What a nanobody needs to hold a plant leucine-rich repeat protein

The target is a leucine-rich repeat-containing N-terminal plant-type domain-containing protein from Poaceae, the grass family; the sequence shown may be one domain of it.

Target sequence: MRMHSRAQVVVLLCSLLAGAANAEPDPEPTYKDCHPGDKAALLAVKAAFGEAYDFASWKPDNPCCDWYDVARRPSPGHVVGLAIFQDANLTGTIPTALAGLPHLEDLTLRHLPGLSGPIPPAIGKLSNLSSLRISWTAVSGPVPSFLGALKKLNFLDLSFNSLSGAIPASLGTIPLSGINLSRNRLTGARTIPLSGLAQAWCSRSGSTSPM

Starting nanobody, the first parent sequence: QVQLVESGGGLVQAGGSLRLSCAVSGRTLSELTAGWFRQAPGKEREFVATIQKSRGITLYADSVKGRFTISRDTAKNMVFLQMNSLKIEDTALYYCAVTQYNPPAGKPTPERYEYWGQGTQVTVSS

The two are predicted to dock like this:
Amino acid sequence: MRMHSRAQVVVLLCSLLAGAANAEPDPEPTYKDCHPGDKAALLAVKAAFGEAYDFASWKPDNPCCDWYDVARRPSPGHVVGLAIFQDANLTGTIPTALAGLPHLEDLTLRHLPGLSGPIPPAIGKLSNLSSLRISWTAVSGPVPSFLGALKKLNFLDLSFNSLSGAIPASLGTIPLSGINLSRNRLTGARTIPLSGLAQAWCSRSGSTSPM
Amino acid sequence: QVQLVESGGGLVQAGGSLRLSCAVSGRTLSELTAGWFRQAPGKEREFVATIQKSRGITLYADSVKGRFTISRDTAKNMVFLQMNSLKIEDTALYYCAVTQYNPPAGKPTPERYEYWGQGTQVTVSS
Repeated sequence: MRMHSRAQVVVLLCSLLAGAANAEPDPEPTYKDCHPGDKAALLAVKAAFGEAYDFASWKPDNPCCDWYDVARRPSPGHVVGLAIFQDANLTGTIPTALAGLPHLEDLTLRHLPGLSGPIPPAIGKLSNLSSLRISWTAVSGPVPSFLGALKKLNFLDLSFNSLSGAIPASLGTIPLSGINLSRNRLTGARTIPLSGLAQAWCSRSGSTSPM
Repeated sequence: QVQLVESGGGLVQAGGSLRLSCAVSGRTLSELTAGWFRQAPGKEREFVATIQKSRGITLYADSVKGRFTISRDTAKNMVFLQMNSLKIEDTALYYCAVTQYNPPAGKPTPERYEYWGQGTQVTVSS
């Protein structure tokens, strides 16, 4: 069947005819921009970091659904995901501007060697967070006890950082199905009850063994 | 919970064609970037093709460009890979994967994809 013609008359679809090799998928209207408060918070996050490849797409005049590394709900356009990977030019600390994304469900900051400093209390304000991954960075200081306030948190990966001190008891109060604290400078031993059957793995540097 | 089920793999002669399908459930495909990856025995999982959410922009590995076409049907929540002019080197386990993000075009790595199928085997014989 010939579902597409090069002369397909879909004037409203001239920019929506992605994949002219198939029958045109239905021309779905999509929300292309973020809720204005969330977009402002993302731009503040960009301003807090140094030059980074992924932020080249984060232009105020562009809709945020076209920005690299950003996920949003179509209506009303709240940002639910932010994932920044493998950027040697990104520098600084985890910005407090992240607290301006109250609907954030997923945060990933991975393979960012210029990212340093502690995990800030602003992360504890992200009450909808279900997945937090900060790994392969220079992030330091303690594993924060305020992570215990994140009652929707299901997955926590803080591996391959410079975190130190003891694992806080408050992690036992959240419904984690997965945790990775390996390759840090953590001390002591702690058993963390998990939803499901997985055991926690802790950092080798001053390591705490799964109990 | 997002689940992916690939189908359409099999044995085919060099120069032949196959069409892979991936059924996506749990999330609306219009919200997801989809990709195909492959893993030959003893090798790392490698990028084959991706189709970005919303705008449907496609990207292909150099080794398959001009021979393979990624497409999707958002109404049926299906992703496809049309594989033409198959070579023995295309023999691999093929995985469908999706993510809620638009990965940068220069970084189409497996670790940027959040959900994976079990894979479907493609074997190309001489």

Every structure and every binding outcome here is computed by a structure prediction model; none has been measured in the laboratory.

Would you please tell me where the Lys53Gln variant, a mutation in the nanobody's CDR2, stands relative to the parent sequence in terms of binding the target?

Prediction: behind the parent sequence, which stays as it is. The binder's Lys53 side chain hydrogen-bonds to the backbone of the target's Val70, while Gln53 only grazes that residue. The binder's Lys107, in CDR3, also loses its contacts with the target's Tyr53, Asp54 and the Gln86 backbone. A likely reason is that glutamine is shorter than lysine and carries no charge.

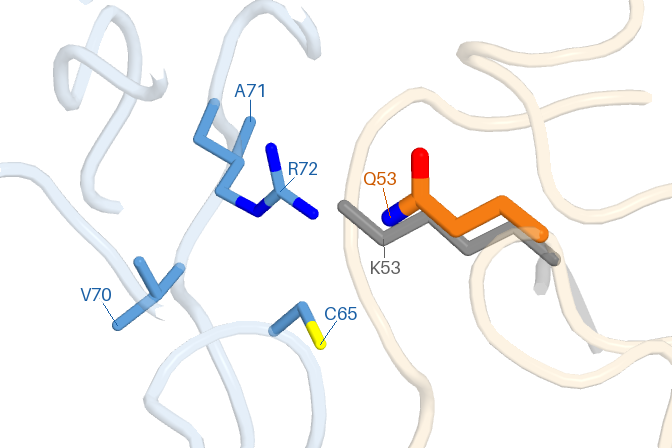
Close-up of Lys53Gln, with the old side chain in gray, the new one in orange and the target's Cys65, Val70, Ala71 and Arg72 in blue. Only one of the repeated predictions is pictured each time, with dashes for its possible hydrogen bonds; some don't hold up in repeat predictions, and the text doesn't count them.

Would the binder bind better or worse after Asn102Tyr, a mutation in CDR3?

Prediction: much worse, so the parent sequence is kept. The binder's Asn102 pairs backbone to backbone with the target's Asp69, and its side chain hydrogen-bonds to the backbone of the target's Cys65. With Tyr102 the model cannot settle on a reliable placement, so no new contacts can be read. Perhaps the large, rigid ring does not fit where the small asparagine sits.

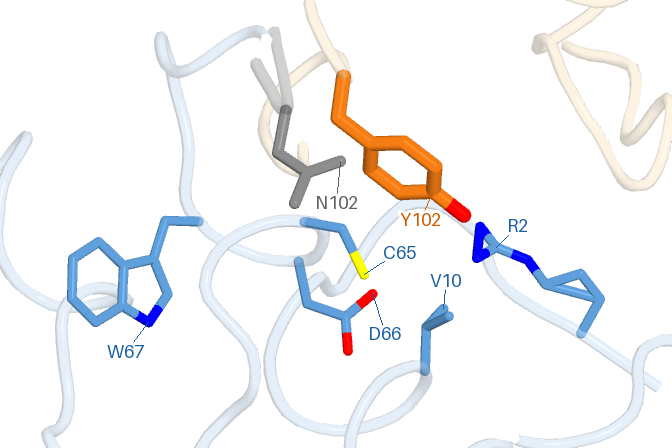
Close-up of Asn102Tyr, with the target's Arg2, Val10, Cys65, Asp66 and Trp67.

How would you tag the Pro103Phe variant, again in CDR3: better, worse or tie?

Prediction: better. Pro103Phe is carried forward into the new parent sequence. The binder's Pro103 just brushes the target's Tyr68; Phe103 touches Tyr68 and Asp69, still lightly. The binder's placement changes, its Ser54 gains a hydrogen bond to the target's Asp66, and its Lys107 no longer rests against the target's Tyr53. The larger aromatic side chain may help by offering more surface beside Tyr68, but the direct contact is slim.

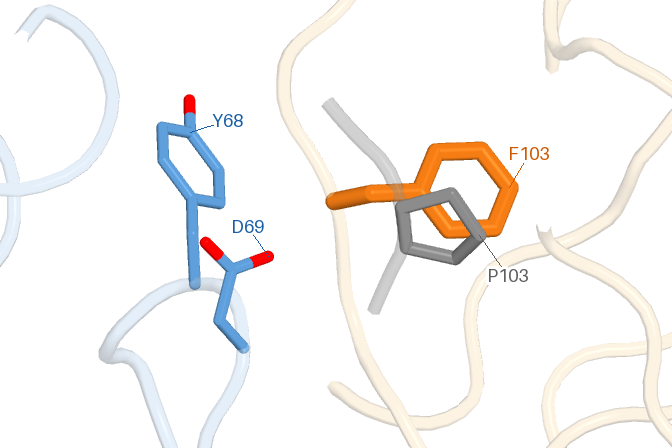
Close-up of Pro103Phe, with the target's Tyr68 and Asp69.

Is it correct to say that the Thr109Ser variant, mutated in CDR3, outperforms the parent sequence in binding the target?

Prediction: incorrect; the two are on a par, and Thr109 stays. The binder's Thr109 has only a glancing contact with the target's Gln86, and Ser109 has no lasting contact at all. Serine keeps the hydroxyl and drops a methyl group, a small change at a place where little seems to be at stake.

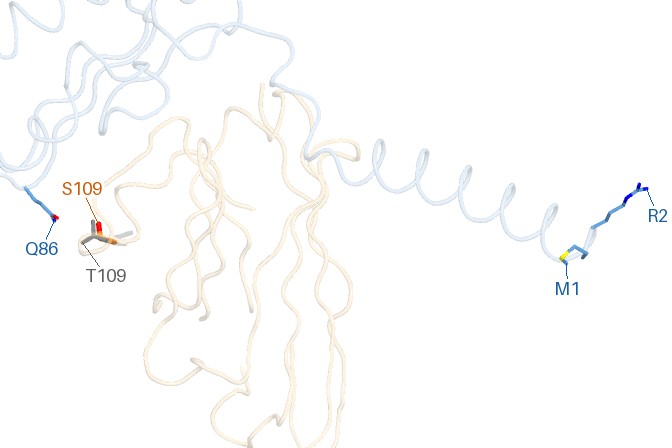
Close-up of Thr109Ser, with the target's Met1, Arg2 and Gln86.

Where does the Pro104Val variant, also in CDR3, stand relative to the parent sequence?

Prediction: behind it, so Pro104 is retained. Both the old proline and the new valine lie against the target's Tyr53, Asp54 and Tyr68, so the list of contacts does not explain the loss. One possibility is that proline's ring stiffens the loop in a way that valine cannot.

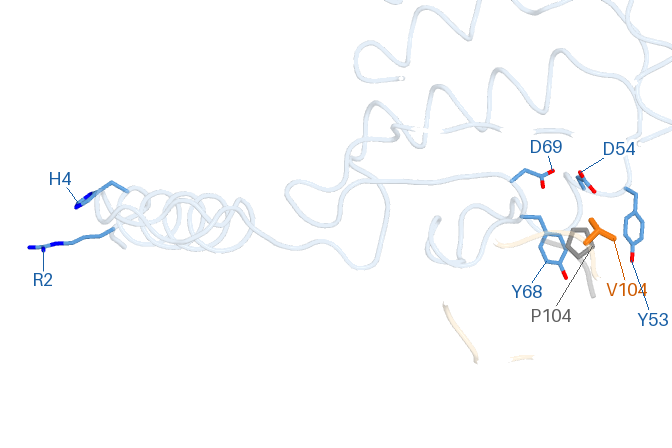
Close-up of Pro104Val, with the target's Arg2, His4, Tyr53, Asp54, Tyr68 and Asp69.

Would the binder bind better or worse after Leu59Tyr, a mutation in CDR2?

Prediction: neither; it should be similar, and Leu59 stays. The binder's residue 59 has no lasting contact with the target as leucine or as tyrosine. The binder's placement changes, yet the added ring and hydroxyl find nothing on the target to work with, which fits a level result.

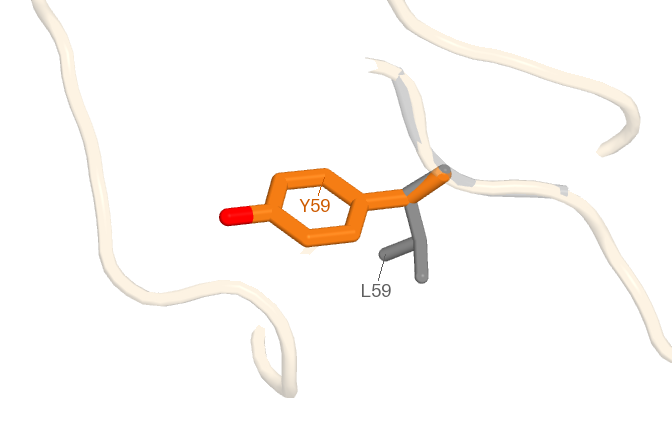
Close-up of Leu59Tyr, with the old binder laid onto the new pose and no target residue near enough to be drawn.

Better, worse or tie: which tag suits the Thr58Asn variant, in CDR2?

Prediction: tie. The parent sequence is unchanged. Neither Thr58 nor Asn58 of the binder holds any lasting contact with the target. The binder's Ser54 does gain a side-chain hydrogen bond to the backbone of the target's Cys65, but this brings no predicted advantage. Swapping one small polar residue for another away from the contacts seems to matter little.

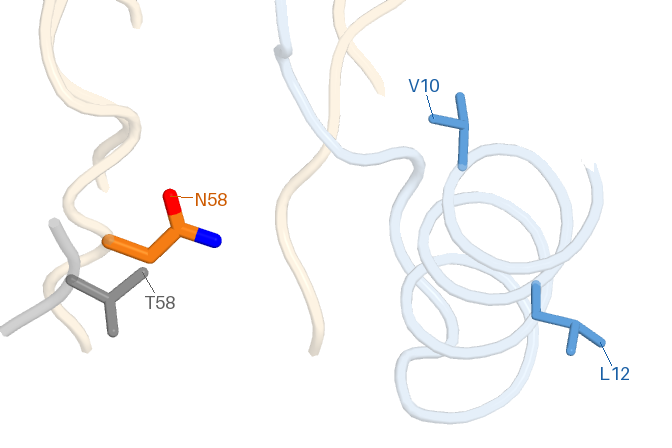
Close-up of Thr58Asn, with the target's Val10 and Leu12.

Is it correct to say that the Lys53Thr variant, back at the CDR2 position tried with glutamine, outperforms the parent sequence?

Prediction: incorrect; it underperforms, and Lys53 stays. In this parent the binder's Lys53 touches the target's Val70 and Ala71 only lightly, while Thr53 lightly touches Cys65 instead. The binder's Pro104 also loses its contact with the target's Asp54. As with glutamine, the lysine's length and positive charge are gone, which may be what costs the binder, though the contacts at this position are too slight to prove it.

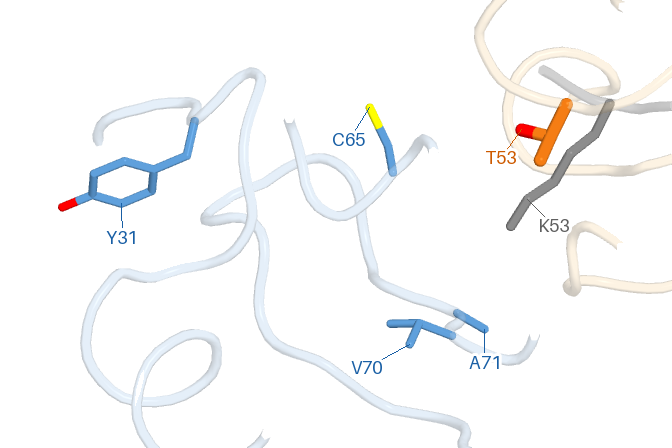
Close-up of Lys53Thr, with the target's Tyr31, Cys65, Val70 and Ala71.

Where would you place the Arg55Phe variant, in CDR2, relative to the parent sequence?

Prediction: behind it. Arg55 is kept. The binder's Arg55 forms a salt bridge with the target's Asp66. Phe55 still lies against that aspartate but cannot pair with its charge. Trading a positive side chain for an uncharged ring beside an acid plausibly explains the drop.

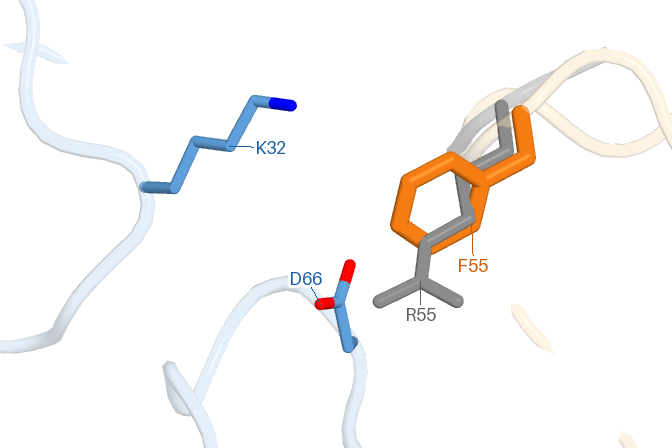
Close-up of Arg55Phe, with the target's Lys32 and Asp66.

Does the binder bind better or worse after Arg112His, a mutation in CDR3?

Prediction: worse, apparently, so Arg112 remains. The binder's Arg112 makes a salt bridge with the target's Asp69 and rests against Phe85. His112 keeps the contact with Phe85 but loses the salt bridge. Histidine is shorter than arginine and mostly uncharged at neutral pH, so it is probably a weaker partner for an acid.

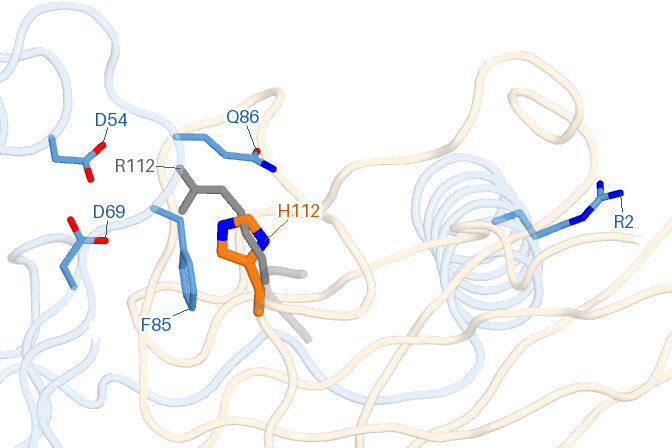
Close-up of Arg112His, with the target's Arg2, Asp54, Asp69, Phe85 and Gln86.

Which tag fits the Glu31Asp variant, in CDR1: better, worse or tie?

Prediction: tie, and Glu31 stays. Before and after the mutation, the binder's residue 31 makes the same faint contact with the target's Pro74. Aspartate keeps the negative charge on a slightly shorter side chain, and Pro74 has no charge to pair with it, so a level result is unsurprising.

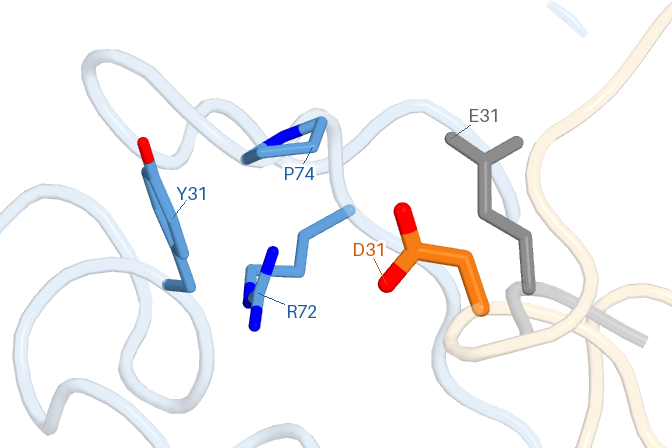
Close-up of Glu31Asp, with the target's Tyr31, Arg72 and Pro74.

Is it correct to say that the Asn102Met variant, at the CDR3 position already tried with tyrosine, outperforms the parent sequence?

Prediction: incorrect; performance is on a par, and Asn102 is kept. The binder's Met102 loses the side-chain hydrogen bond to the backbone of the target's Cys65. It keeps the backbone pairing with Asp69 and the contact with Tyr68. That one hydrogen bond therefore seems dispensable. Methionine is large but flexible, which may be why it is tolerated where tyrosine's rigid ring is not.

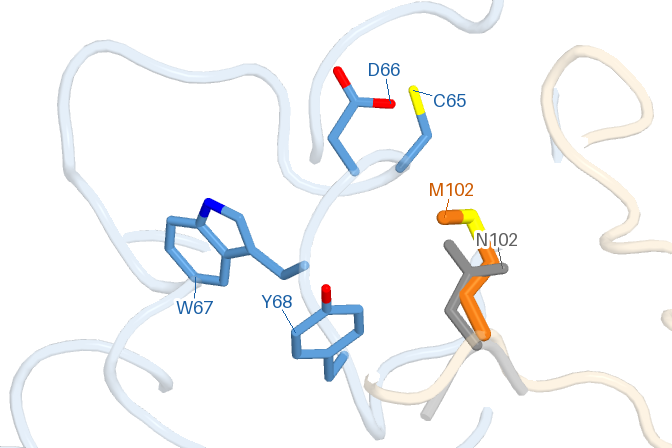
Close-up of Asn102Met, with the target's Cys65, Asp66, Trp67 and Tyr68.

Where does the Thr109Asp variant, in CDR3, stand relative to the parent sequence?

Prediction: level with it, so Thr109 stays. The binder's Asp109 lightly touches the target's Phe85 and Gln86, where Thr109 grazes Gln86 alone. The binder's Ser54 gains a hydrogen bond to the backbone of the target's Cys65. The new negative charge meets no positive partner here, which may be why it brings no gain.

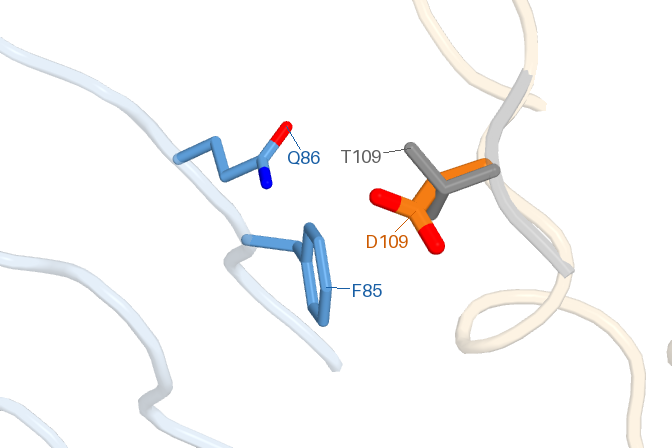
Close-up of Thr109Asp, with the old binder laid onto the new pose and the target's Phe85 and Gln86.

Would binding get better or worse after Thr109Ala, at the same CDR3 position?

Prediction: neither; it should be similar, and the parent sequence does not change. The binder's Ala109 gives up the faint touch on the target's Gln86 and gains nothing in return. Serine, aspartate and alanine all come out level with threonine, so the side chain here appears to carry little of the predicted binding.

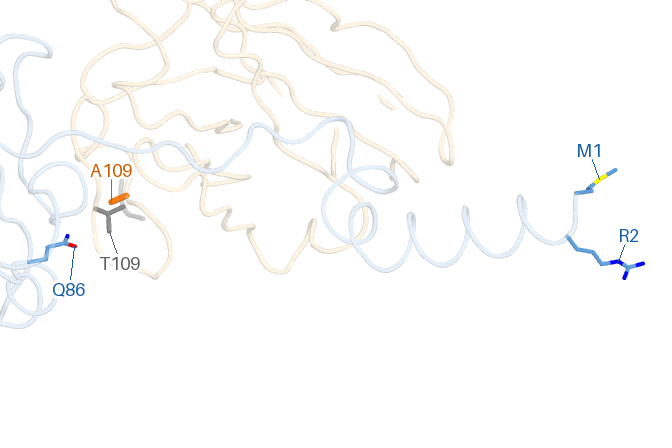
Close-up of Thr109Ala, with the target's Met1, Arg2 and Gln86.

How would you tag the Gly56Asn variant, in CDR2: better, worse or tie?

Prediction: tie, with Gly56 retained. The binder's residue 56 has no lasting contact with the target as glycine or as asparagine. The added polar side chain changes the binder's placement without finding a partner, so there is little reason to expect a gain.

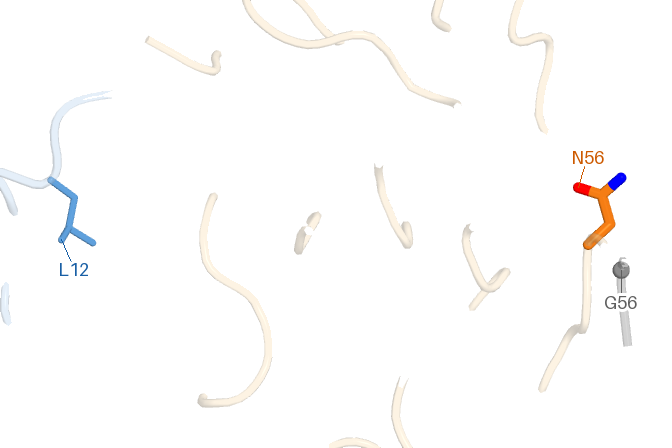
Close-up of Gly56Asn, with the target's Leu12.

Is it correct to say that the Gln100Arg variant, in CDR3, outperforms the parent sequence?

Prediction: correct; it outperforms it. Gln100Arg joins Pro103Phe in the new parent sequence. The binder's Gln100 rests against the target's Ala71 and hydrogen-bonds to Asp106; Arg100 keeps the first contact and turns the second into a salt bridge. There are costs: the binder's Tyr101 loses its hydrogen bond to the backbone of the target's Leu82, and its Arg112 loses the salt bridge with Asp69. Placing a positive charge opposite Asp106 probably outweighs them.

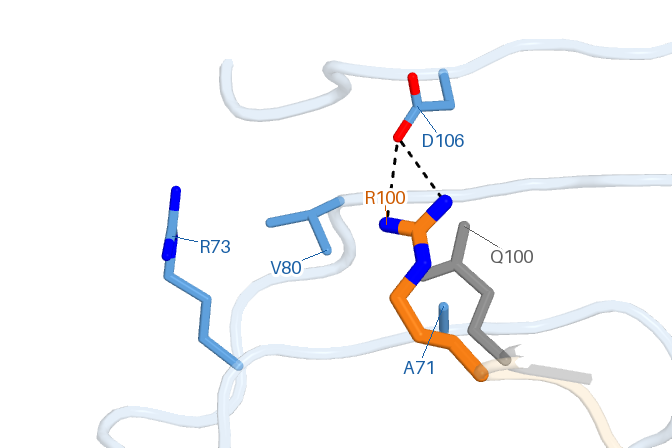
Close-up of Gln100Arg, with the target's Ala71, Arg73, Val80 and Asp106.

Where does the Glu114Gln variant, in CDR3, stand relative to the parent sequence?

Prediction: behind it, so Glu114 stays. The contacts suggest the opposite. The binder's Glu114 sits near the target's Asp106, two like charges, whereas Gln114 hydrogen-bonds to it. The binder's Tyr101 also gains a hydrogen bond to Asp106, and its Arg112 regains the salt bridge with Asp69. Only the contact between the binder's Ser54 and the target's Asp66 is lost. Nothing here adequately explains the decline.

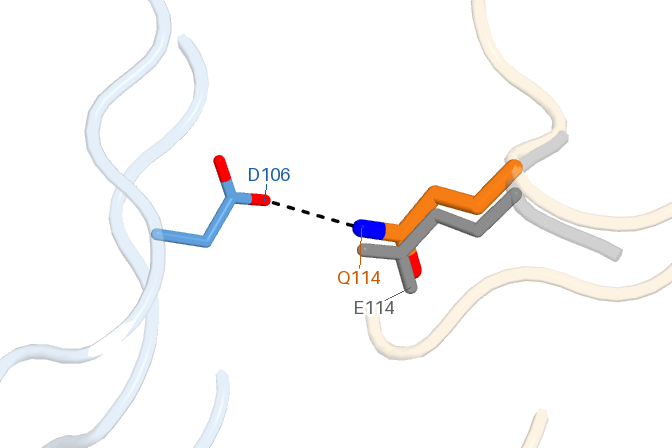
Close-up of Glu114Gln, with the target's Asp106.

Would the binder bind better or worse after Pro108Val, a mutation in CDR3?

Prediction: better. Pro108Val is carried forward. Neither Pro108 nor Val108 of the binder holds lasting contact with the target, so any benefit must be indirect. The neighboring Lys107 gains a salt bridge with the target's Asp54 and hydrogen bonds to the backbones of Phe85 and Gln86. Valine lacks proline's rigid ring, which may leave the loop freer to let Lys107 reach them.

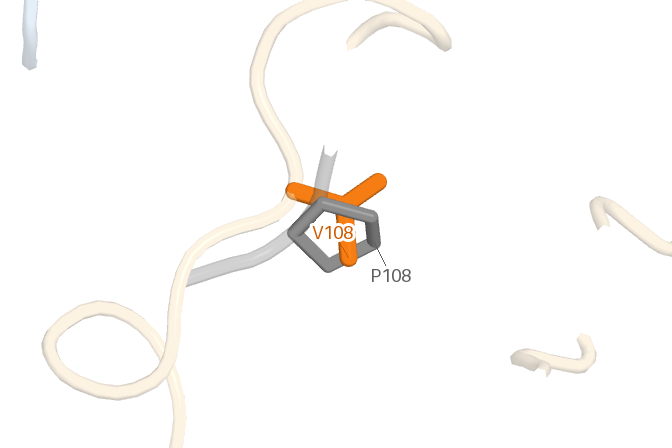
Close-up of Pro108Val, with no target residue near enough to be drawn.

The overall best design carries Gln100Arg, Pro103Phe and Pro108Val, and its predicted binding is far better than that of the starting nanobody.

Final nanobody sequence: QVQLVESGGGLVQAGGSLRLSCAVSGRTLSELTAGWFRQAPGKEREFVATIQKSRGITLYADSVKGRFTISRDTAKNMVFLQMNSLKIEDTALYYCAVTRYNFPAGKVTPERYEYWGQGTQVTVSS

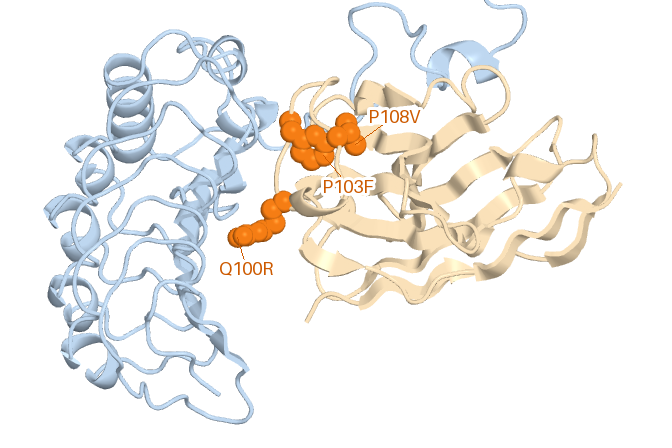
The whole final complex, with the target in pale blue, the binder in pale orange and the side chains that differ from the start as orange spheres.

What does this target want from a binder? Above all, the predictions favor positive side chains facing its acids. In the binder, Arg55 pairs with the target's Asp66, Arg100 with Asp106, and Lys107 with Asp54 and Asp87. Lysine at 53 is preferred to glutamine or threonine, and arginine at 112 to histidine. The Arg112 salt bridge with Asp69 is not decisive by itself, since it disappears in one improved design and returns in a weaker one.

The middle of CDR3 needs shape as well as charge. Tyr101 lies across a largely nonpolar patch of the target, from Val70 and Ala71 to Leu82 and Ala83, though no round tests it. Position 102 accepts asparagine or methionine but not tyrosine. Proline is favored over valine at 104, phenylalanine over proline at 103, and valine over proline at 108, so each proline has to be judged in its own place.

Positions 31, 56, 58, 59 and 109 tolerate the mutations tried and offer little leverage. What to avoid is removing positive charge at 53, 55 or 112, forcing a rigid ring in at 102, or neutralizing Glu114 merely because it sits near an acid.